Mutations in a minibinder against septicolysin

The target is the bacterial protein septicolysin.

Target sequence: MKLAEALVQRKAVKEKLERLKQRLCDNAKVQEGDRPNEDPTVLLREVDSTLTELETLTVRINRTNIATAMPDGSGTLMEAIARRDMLNLKRAILESVIDGAGPPRERWVMTRSEIKWRPTVDVAQVQKEIDALAKAYRELDTQIQAVNWTAELAE

Starting binder sequence: QFEFLDNFSKPVLEEMAKSFERMEEKAEEEGDEGFFDAIADFFGLDDDDGEAGESAKALYKYLKLLQ

Computed backbone of the complex, before any changes:
């Protein structure tokens, strides 16, 4: 099985768990004299079985990420994933900074005619860095995806 | 719609197509109708109104045409 297939399956298993949780919640109590539509004991067994599958997939995926080298020699797949996620996190932080440093709305300016707000960061430079981070993210994510579809899932 | 595939080499696209075939066969054997929804979510494909699995099937058909 390829690493990407295991990643897809882990996502499907997590979604199955969310559906099982909702079914359990819907059947956790009834009005006196009524019966649940589904047997909660059966649903709990399905949860346990599904959690075992998720645990196995999680362990095998993590082992594969540690054991797999990036083709460019930059390090392990695990390290590449962490770098990609930090590029996106930094981009999101800087996007929020830009929103907070933006010029006042026209209505705000009218209500604050004696006091003005000014940005304390170089907005143009921050936007340039946002664009660079988005590009670096896409390039690294493409490399990671290529490895995901070619690497074998470890035992 | 699937322009992101242009970033991958032909050997990678071949492995993707083989993986889709294996996943489709497994989903049919197990009666797992939600598996294509998981594929669509994995690729971040635009959701149709409750038809995310159709986008994953369209991607598979497109991959087969590229082969």
């Amino acid at each position: 099985m390829k690493l990407a297939e295991a990643l897809v399956q882990r996502k499907a298993v997590k979604e199955k768990l969310e559906r099982l949780k909702q079914r359990l919640c819907d059947n956790a109590k009834v009005q006196e004299g009524d019966r649940p539509n589904e047997d909660p004991t059966v649903l709990l067994r399905e949860v346990d079985s599904t959690l075992t599958e998720l645990e196995t997939l999680t362990v095998r995926i993590n082992r594969t990420n540690i054991a797999t080298a990036m083709p460019d020699g930059s390090g392990t797949l695990m390290e590449a994933i962490a770098r990609r996620d930090m590029l996106n996190l930094k981009r999101a932080i800087l996007e929020s900074v830009i929103d907070g440093a933006g010029p006042p709305r026209e209505r705000w300016v009218m209500t604050r005619s004696e006091i003005k707000w000014r940005p304390t960061v170089d907005v143009a430079q921050v936007q340039k860095e946002i664009d660079a981070l988005a590009k670096a993210y896409r390039e690294l994510d493409t490399q990671i995806q290529a490895v995901n579809w070619t690497a074998e899932l470890a035992e | 719609q699937f322009e992101f595939l242009d970033n991958f080499s032909k050997p990678v696209l071949e492995e993707m197509a083989k993986s889709f075939e294996r996943m489709e066969e497994k989903a049919e054997e197990e009666g797992d109708e939600g598996f294509f929804d998981a594929i669509a979510d994995f690729f971040g494909l635009d959701d149709d109104d409750g038809e995310a699995g159709e986008s994953a099937k369209a991607l598979y058909k497109y991959l087969k045409l590229l082969q």

All structures and binding effects described here are computed predictions, and none has been measured.

The first variant is Phe35Ile. Per the model, it probably boosts affinity for the target. Phe35, in the binder's helix 3, has no lasting contact with the target, whereas Ile35 brushes the target's Val8 and Ala12. Nearby, the binder's Ala38 comes to rest against the target's Lys11. The new contacts are light, but a smaller aliphatic side chain may let helix 3 settle more closely against these small nonpolar residues. The variant becomes the running best, and Ile35 is carried forward.

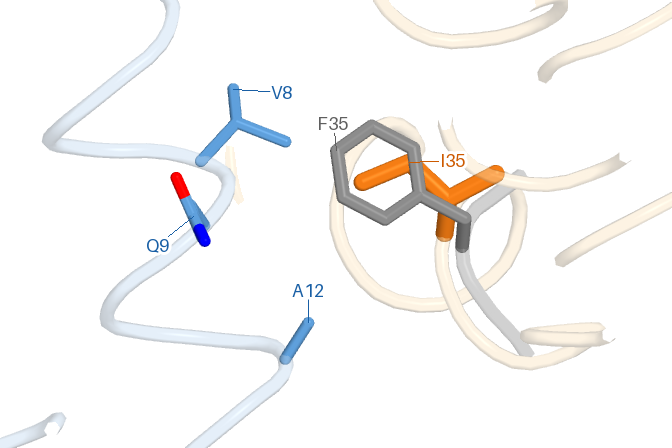
Phe35Ile beside the target's Val8, Gln9 and Ala12, with the old side chain in gray, the new one in orange and target residues in blue. These views use one predicted model apiece and draw its polar contacts as dashes; the text counts only contacts that most of the models share.

Gly34Asp leaves the binder with weaker predicted binding than the running best. Gly34, also in helix 3, makes no consistent target contact. Asp34 lies against the target's Ala12 and forms a salt bridge with its Arg19, but it also sits near the target's Glu15, which carries the same charge. Elsewhere, the binder's Ile39 meets the target's Val8, while its Asp41 no longer packs against the target's Lys11. Repulsion, together with the cost of stripping water from a carboxylate, may outweigh the new salt bridge. Gly34 stays.

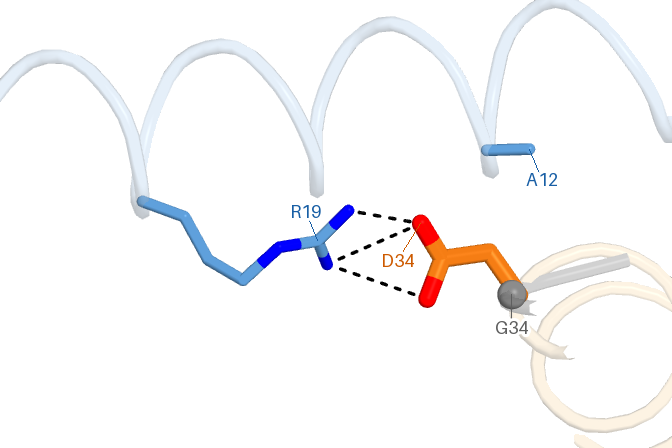
Gly34Asp with the target's Ala12 and Arg19.

With Glu15Phe, binding to the target drops sharply, per the model. The binder's Glu15, in helix 2, forms a salt bridge with the target's Lys2 and rests against its Thr150. Phe15 touches the same residues but has no charge to pair with the lysine. The likely lesson is that this site needs the acid, and that nonpolar contact is a poor substitute. The mutation is dropped.

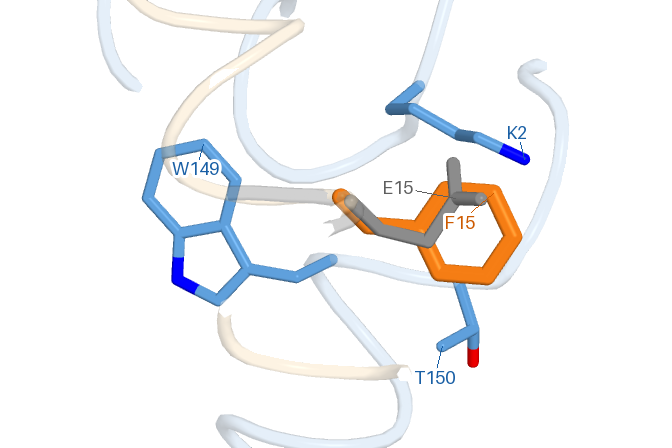
Glu15Phe with the target's Lys2, Trp149 and Thr150.

For Met23Leu, the predicted binding outlook is strongly negative. Met23 extends from the binder's helix 2 to the target's Glu5, Val8 and Trp149, linking the target's N-terminal helix to a helix near its C-terminus. With Leu23 the model cannot place the binder reliably, so there are no new contacts to compare. Leucine is similarly hydrophobic but shorter and branched, and it may not fit a space that suits the slender, flexible methionine. Met23 is retained.

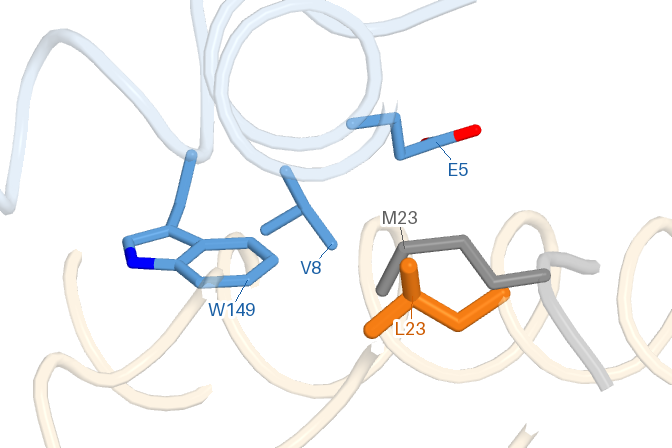
Met23Leu, with the variant overlaid on the earlier design's pose, beside the target's Glu5, Val8 and Trp149.

Introduce Met23Gln and what you get is a steep decline in predicted binding. Gln23 still lies against the target's Glu5 and Val8 but lacks methionine's contact with Trp149, and the binder's Glu15 also loses touch with the target's Thr150. Glutamine is unbranched near the backbone, like methionine, yet ends in a polar amide. Taken with the leucine result, this suggests that the position needs both reach and a nonpolar tip. The running best is unchanged.

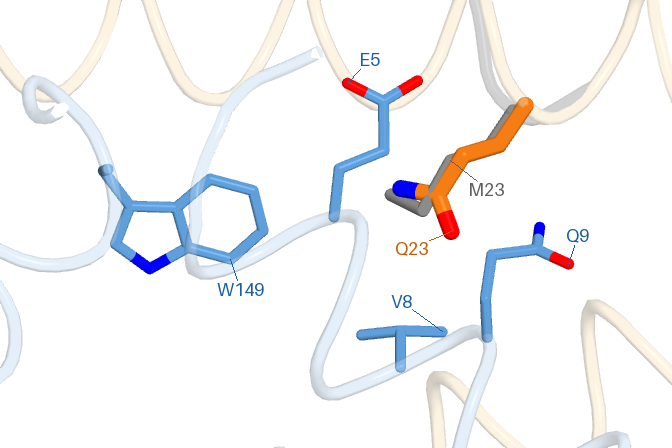
Met23Gln with the target's Glu5, Val8, Gln9 and Trp149.

Under Asp41Ser, the predicted interaction is essentially undisturbed. Asp41, in the binder's helix 3, lies along the target's Lys11 and forms a salt bridge with it, while Ser41 only grazes that lysine. This salt bridge therefore seems to contribute little overall, unlike the one to the target's Lys2. One possible reason is that Asp41 is also near the target's Glu15, so removing the charge gives up an attraction and a repulsion together. With no clear gain, the running best keeps Asp41.

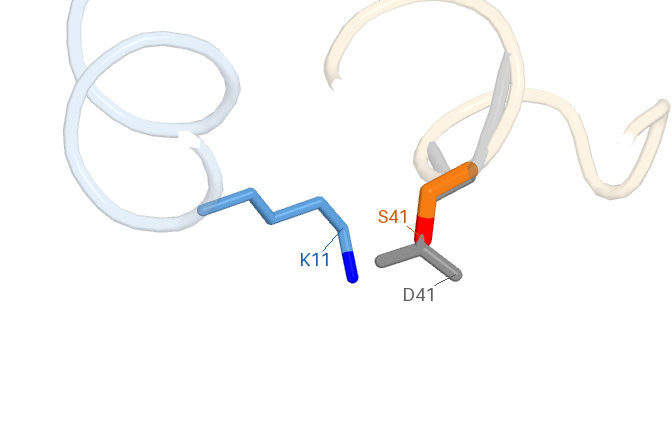
Asp41Ser with the target's Lys11.

Per the model, Phe42Ala probably lowers affinity for the target by a wide margin. The ring of Phe42, in the binder's helix 3, sits among the target's Leu7, Val8, Lys11, Gln145 and Trp149. Ala42 keeps only a faint contact with Val8. The binder's Ile39 moves against that same valine, but this evidently does not make up for the missing ring, which appears to be a hydrophobic anchor between the two target helices. Phe42 stays.

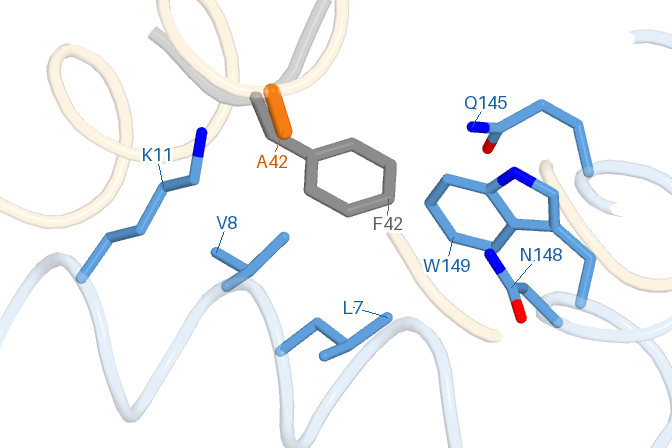
Phe42Ala with the target's Leu7, Val8, Lys11, Gln145, Asn148 and Trp149.

Phe43Arg leaves the binder much weaker in the prediction. Phe43, the next residue along helix 3, rests against the target's Trp149. Arg43 finds no stable partner on the target, and the binder shifts position. In the shifted pose, the binder's Asp48 forms a salt bridge with the target's Lys14, its Glu51 makes a backbone hydrogen bond with the target's Asn148, and its Ile39 touches the target's Val8. However, the binder's Asp41 loses the target's Lys11 altogether and its Phe42 loses the target's Leu7. A charged side chain probably disrupts the nonpolar cluster around Trp149, at a cost the new polar contacts do not repay. The mutation is not kept.

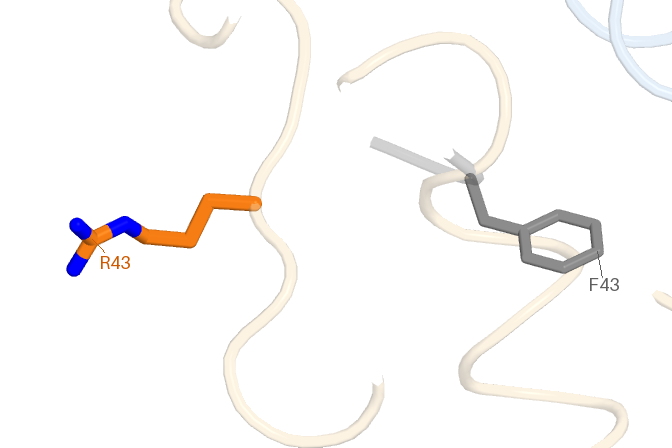
Phe43Arg, with the old binder overlaid on the new pose and no target residue near enough to be drawn.

With Arg22Pro, modelled binding to the target falls steeply. Arg22, in the binder's helix 2, forms a salt bridge with the target's Glu5. The proline variant has no dependable binding pose. Proline removes the charge and also lacks the backbone NH needed for helical hydrogen bonding, so it may distort the helix that carries the neighboring Met23. This variant cannot separate the value of the salt bridge from that of an intact helix. Arg22 remains.

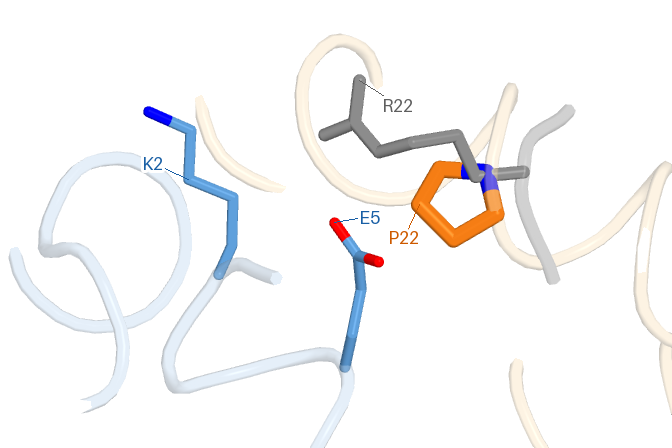
Arg22Pro, with the variant overlaid on the earlier design's pose, beside the target's Lys2 and Glu5.

The computed binding outlook for Phe42Ile is negative. Ile42 keeps the contacts with the target's Leu7 and Val8 but gives up those with Lys11, Gln145 and Trp149. The binder's Ala38 and Ile39 also close in on the target's Val8. The predicted loss is smaller than with alanine, which fits a partly filled site: isoleucine covers the target's N-terminal helix but does not reach across to the other one. Phe42 is retained.

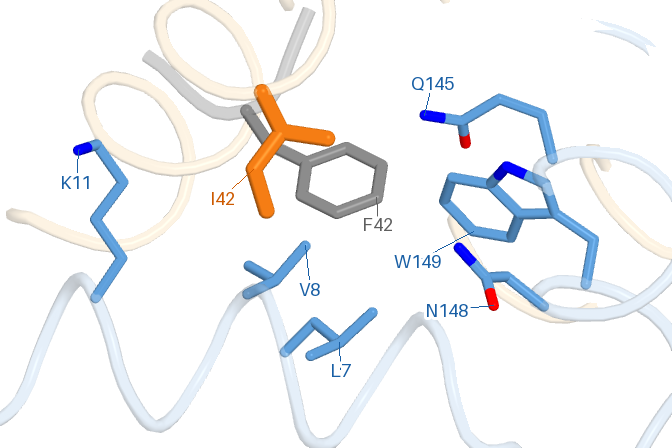
Phe42Ile with the target's Leu7, Val8, Lys11, Gln145, Asn148 and Trp149.

Introduce Met16Tyr and the model gives a large decline in binding. Met16, in the binder's helix 2, is another of the side chains that surround the target's Trp149. With Tyr16, the model finds no trustworthy arrangement of the complex, so contacts cannot explain the result. A rigid ring with a polar hydroxyl may simply be too hard to accommodate where methionine can bend around the tryptophan. The running best keeps Met16.

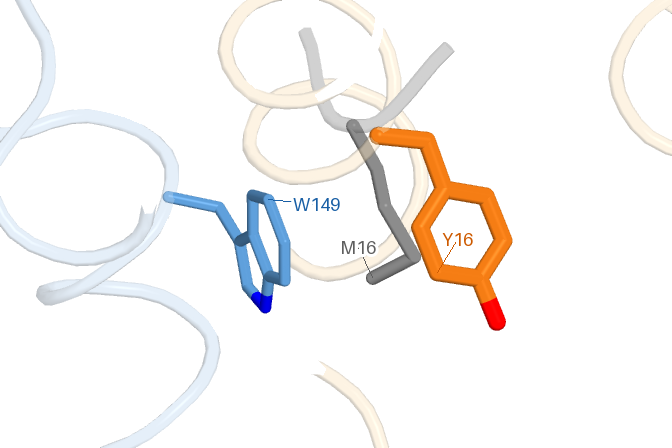
Met16Tyr, with the variant overlaid on the earlier design's pose, beside the target's Trp149.

Due to Lys26Pro, the predicted interaction is severely undermined. Lys26, farther along the binder's helix 2, makes only glancing contact with the target's Gln9, yet the proline variant cannot be docked with any confidence. Losing so light a contact is unlikely to account for this. As at position 22, the more plausible cause is proline's disruption of the helix. The mutation is dropped.

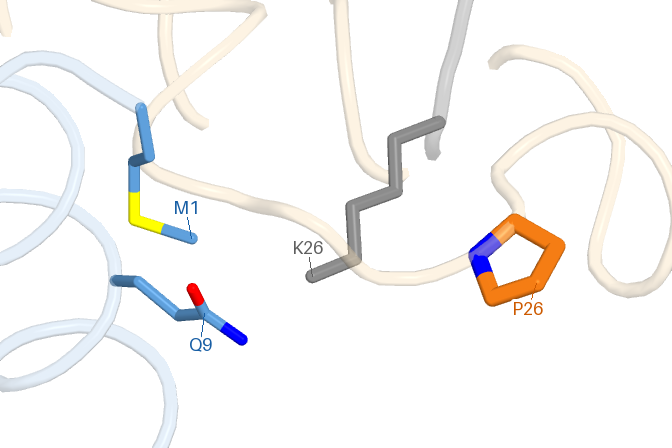
Lys26Pro, with the variant overlaid on the earlier design's pose, beside the target's Met1 and Gln9.

Per the model, Phe42Trp probably lowers affinity for the target substantially. The binder adopts a different pose, in which Trp42 touches the target's Trp149 but none of phenylalanine's other partners there, Leu7, Val8, Lys11 and Gln145. Being aromatic is apparently not enough, and the larger indole may be too bulky for the space between the target's helices. Phe42 stays.

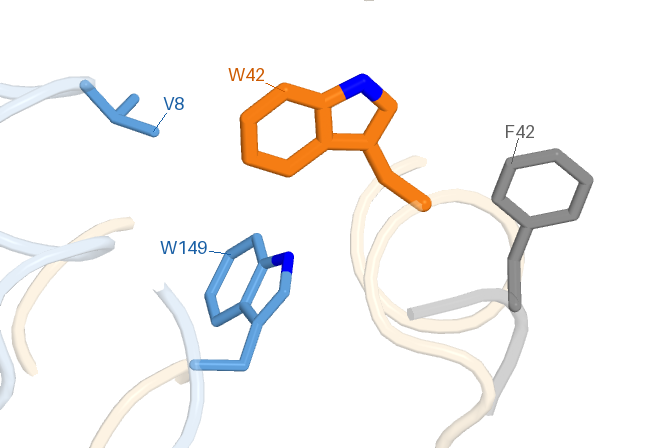
Phe42Trp, with the old binder overlaid on the new pose, beside the target's Val8 and Trp149.

Lys26Arg leaves the design a stronger binder, according to the model. Where Lys26 skims the target's Gln9, Arg26 lightly touches the target's Met1. Arginine keeps the positive charge and, unlike proline, is well suited to a helix. Its longer reach and broader guanidinium group may help at this edge of the interface, but the exchange of one faint contact for another does not really explain the gain. This variant becomes the running best, carrying both Ile35 and Arg26.

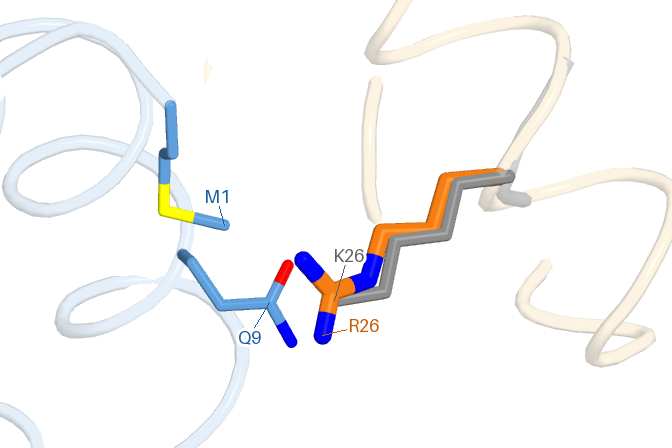
Lys26Arg with the target's Met1 and Gln9.

With Met23Leu, now made alongside Arg26, binding to the target drops sharply, per the model. This time a pose is obtained, though it is displaced from that of the running best. Leu23 touches the target's Glu5 and Val8 but misses Trp149, just as glutamine does. This supports the inference that methionine is valuable because it carries a nonpolar group all the way to the tryptophan. Met23 is retained.

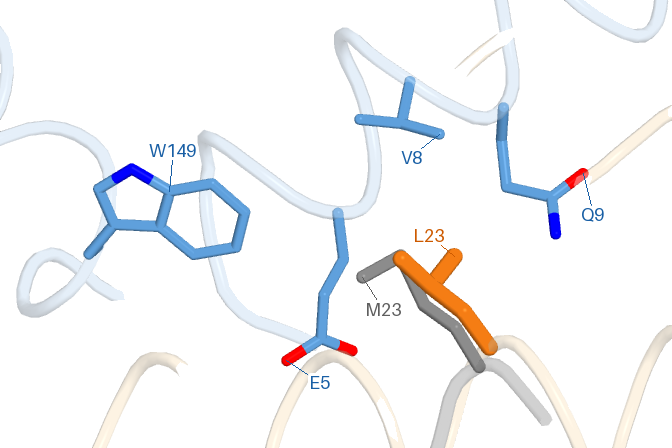
Met23Leu with the target's Glu5, Val8, Gln9 and Trp149.

For Phe42Leu, the predicted binding outlook is strongly negative. In the running best, Phe42 contacts the target's Leu7, Val8, Lys11 and Trp149. Leu42 holds on to Val8 and Trp149 but loses Leu7 and Lys11, while the binder's Ile35, Ala38 and Ile39 gather against the target's Val8. Keeping the tryptophan contact is thus not sufficient. Across the replacements tried here, the likeliest reading is that only the phenyl ring has the size and shape to reach Leu7 and Trp149 at once. The mutation is not kept.

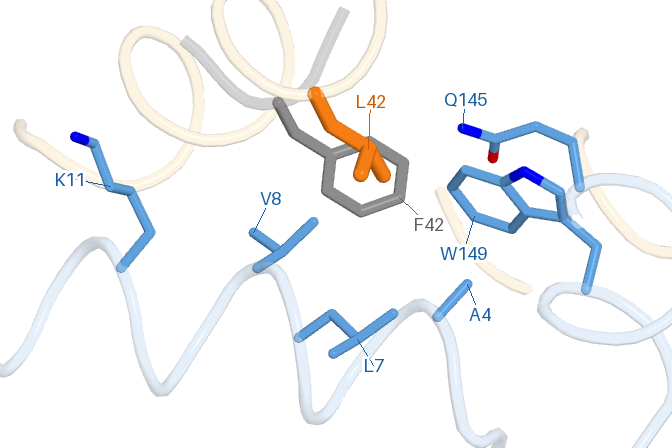
Phe42Leu with the target's Ala4, Leu7, Val8, Lys11, Gln145 and Trp149.

The best design overall is Lys26Arg/Phe35Ile. It is predicted to bind far better than the starting design, and its interface is modelled with confidence.

Final binder sequence: QFEFLDNFSKPVLEEMAKSFERMEERAEEEGDEGIFDAIADFFGLDDDDGEAGESAKALYKYLKLLQ

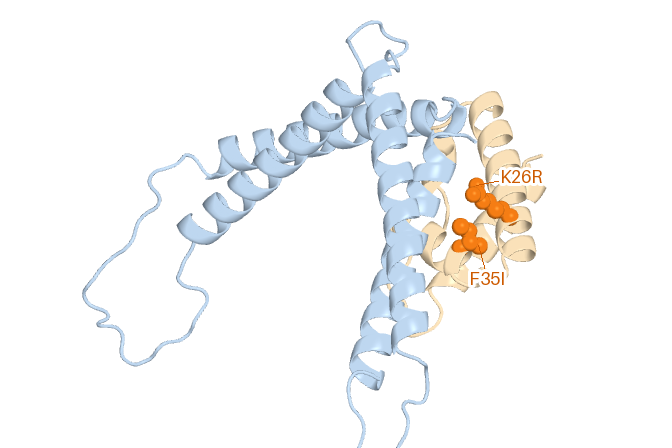
The whole final complex, with the target in pale blue, the binder in pale orange and the side chains that differ from the start as orange spheres.

The predictions favor a binder that wraps the target's Trp149 and the adjacent Leu7 and Val8 in closely fitted nonpolar side chains. On the binder, that means flexible methionines at 16 and 23 and phenylalanines at 42 and 43. Every replacement tried at these positions weakens predicted binding, including conservative ones at 23 and 42. In the final model, the binder's Phe20 also meets Trp149, its Phe8 and Val12 cover the area around the target's Ala146, and its Ala38 lies against the target's Lys11 and Ala12, though none of these positions is tested by mutation.

Around that core, the predictions favor an acid at binder position 15 to pair with the target's Lys2. The target's Glu5 takes a salt bridge from the binder's Arg22 and a hydrogen bond from its Ser19, whose separate contributions remain unknown. The modelled gains come at the rim, from isoleucine at 35 and arginine at 26, while position 41 accepts serine as readily as aspartate. The predictions argue against proline in helix 2, polar or charged groups in the cluster around Trp149, larger rings at 16 or 42, smaller side chains at 42, and an acid at 34 near the target's Glu15.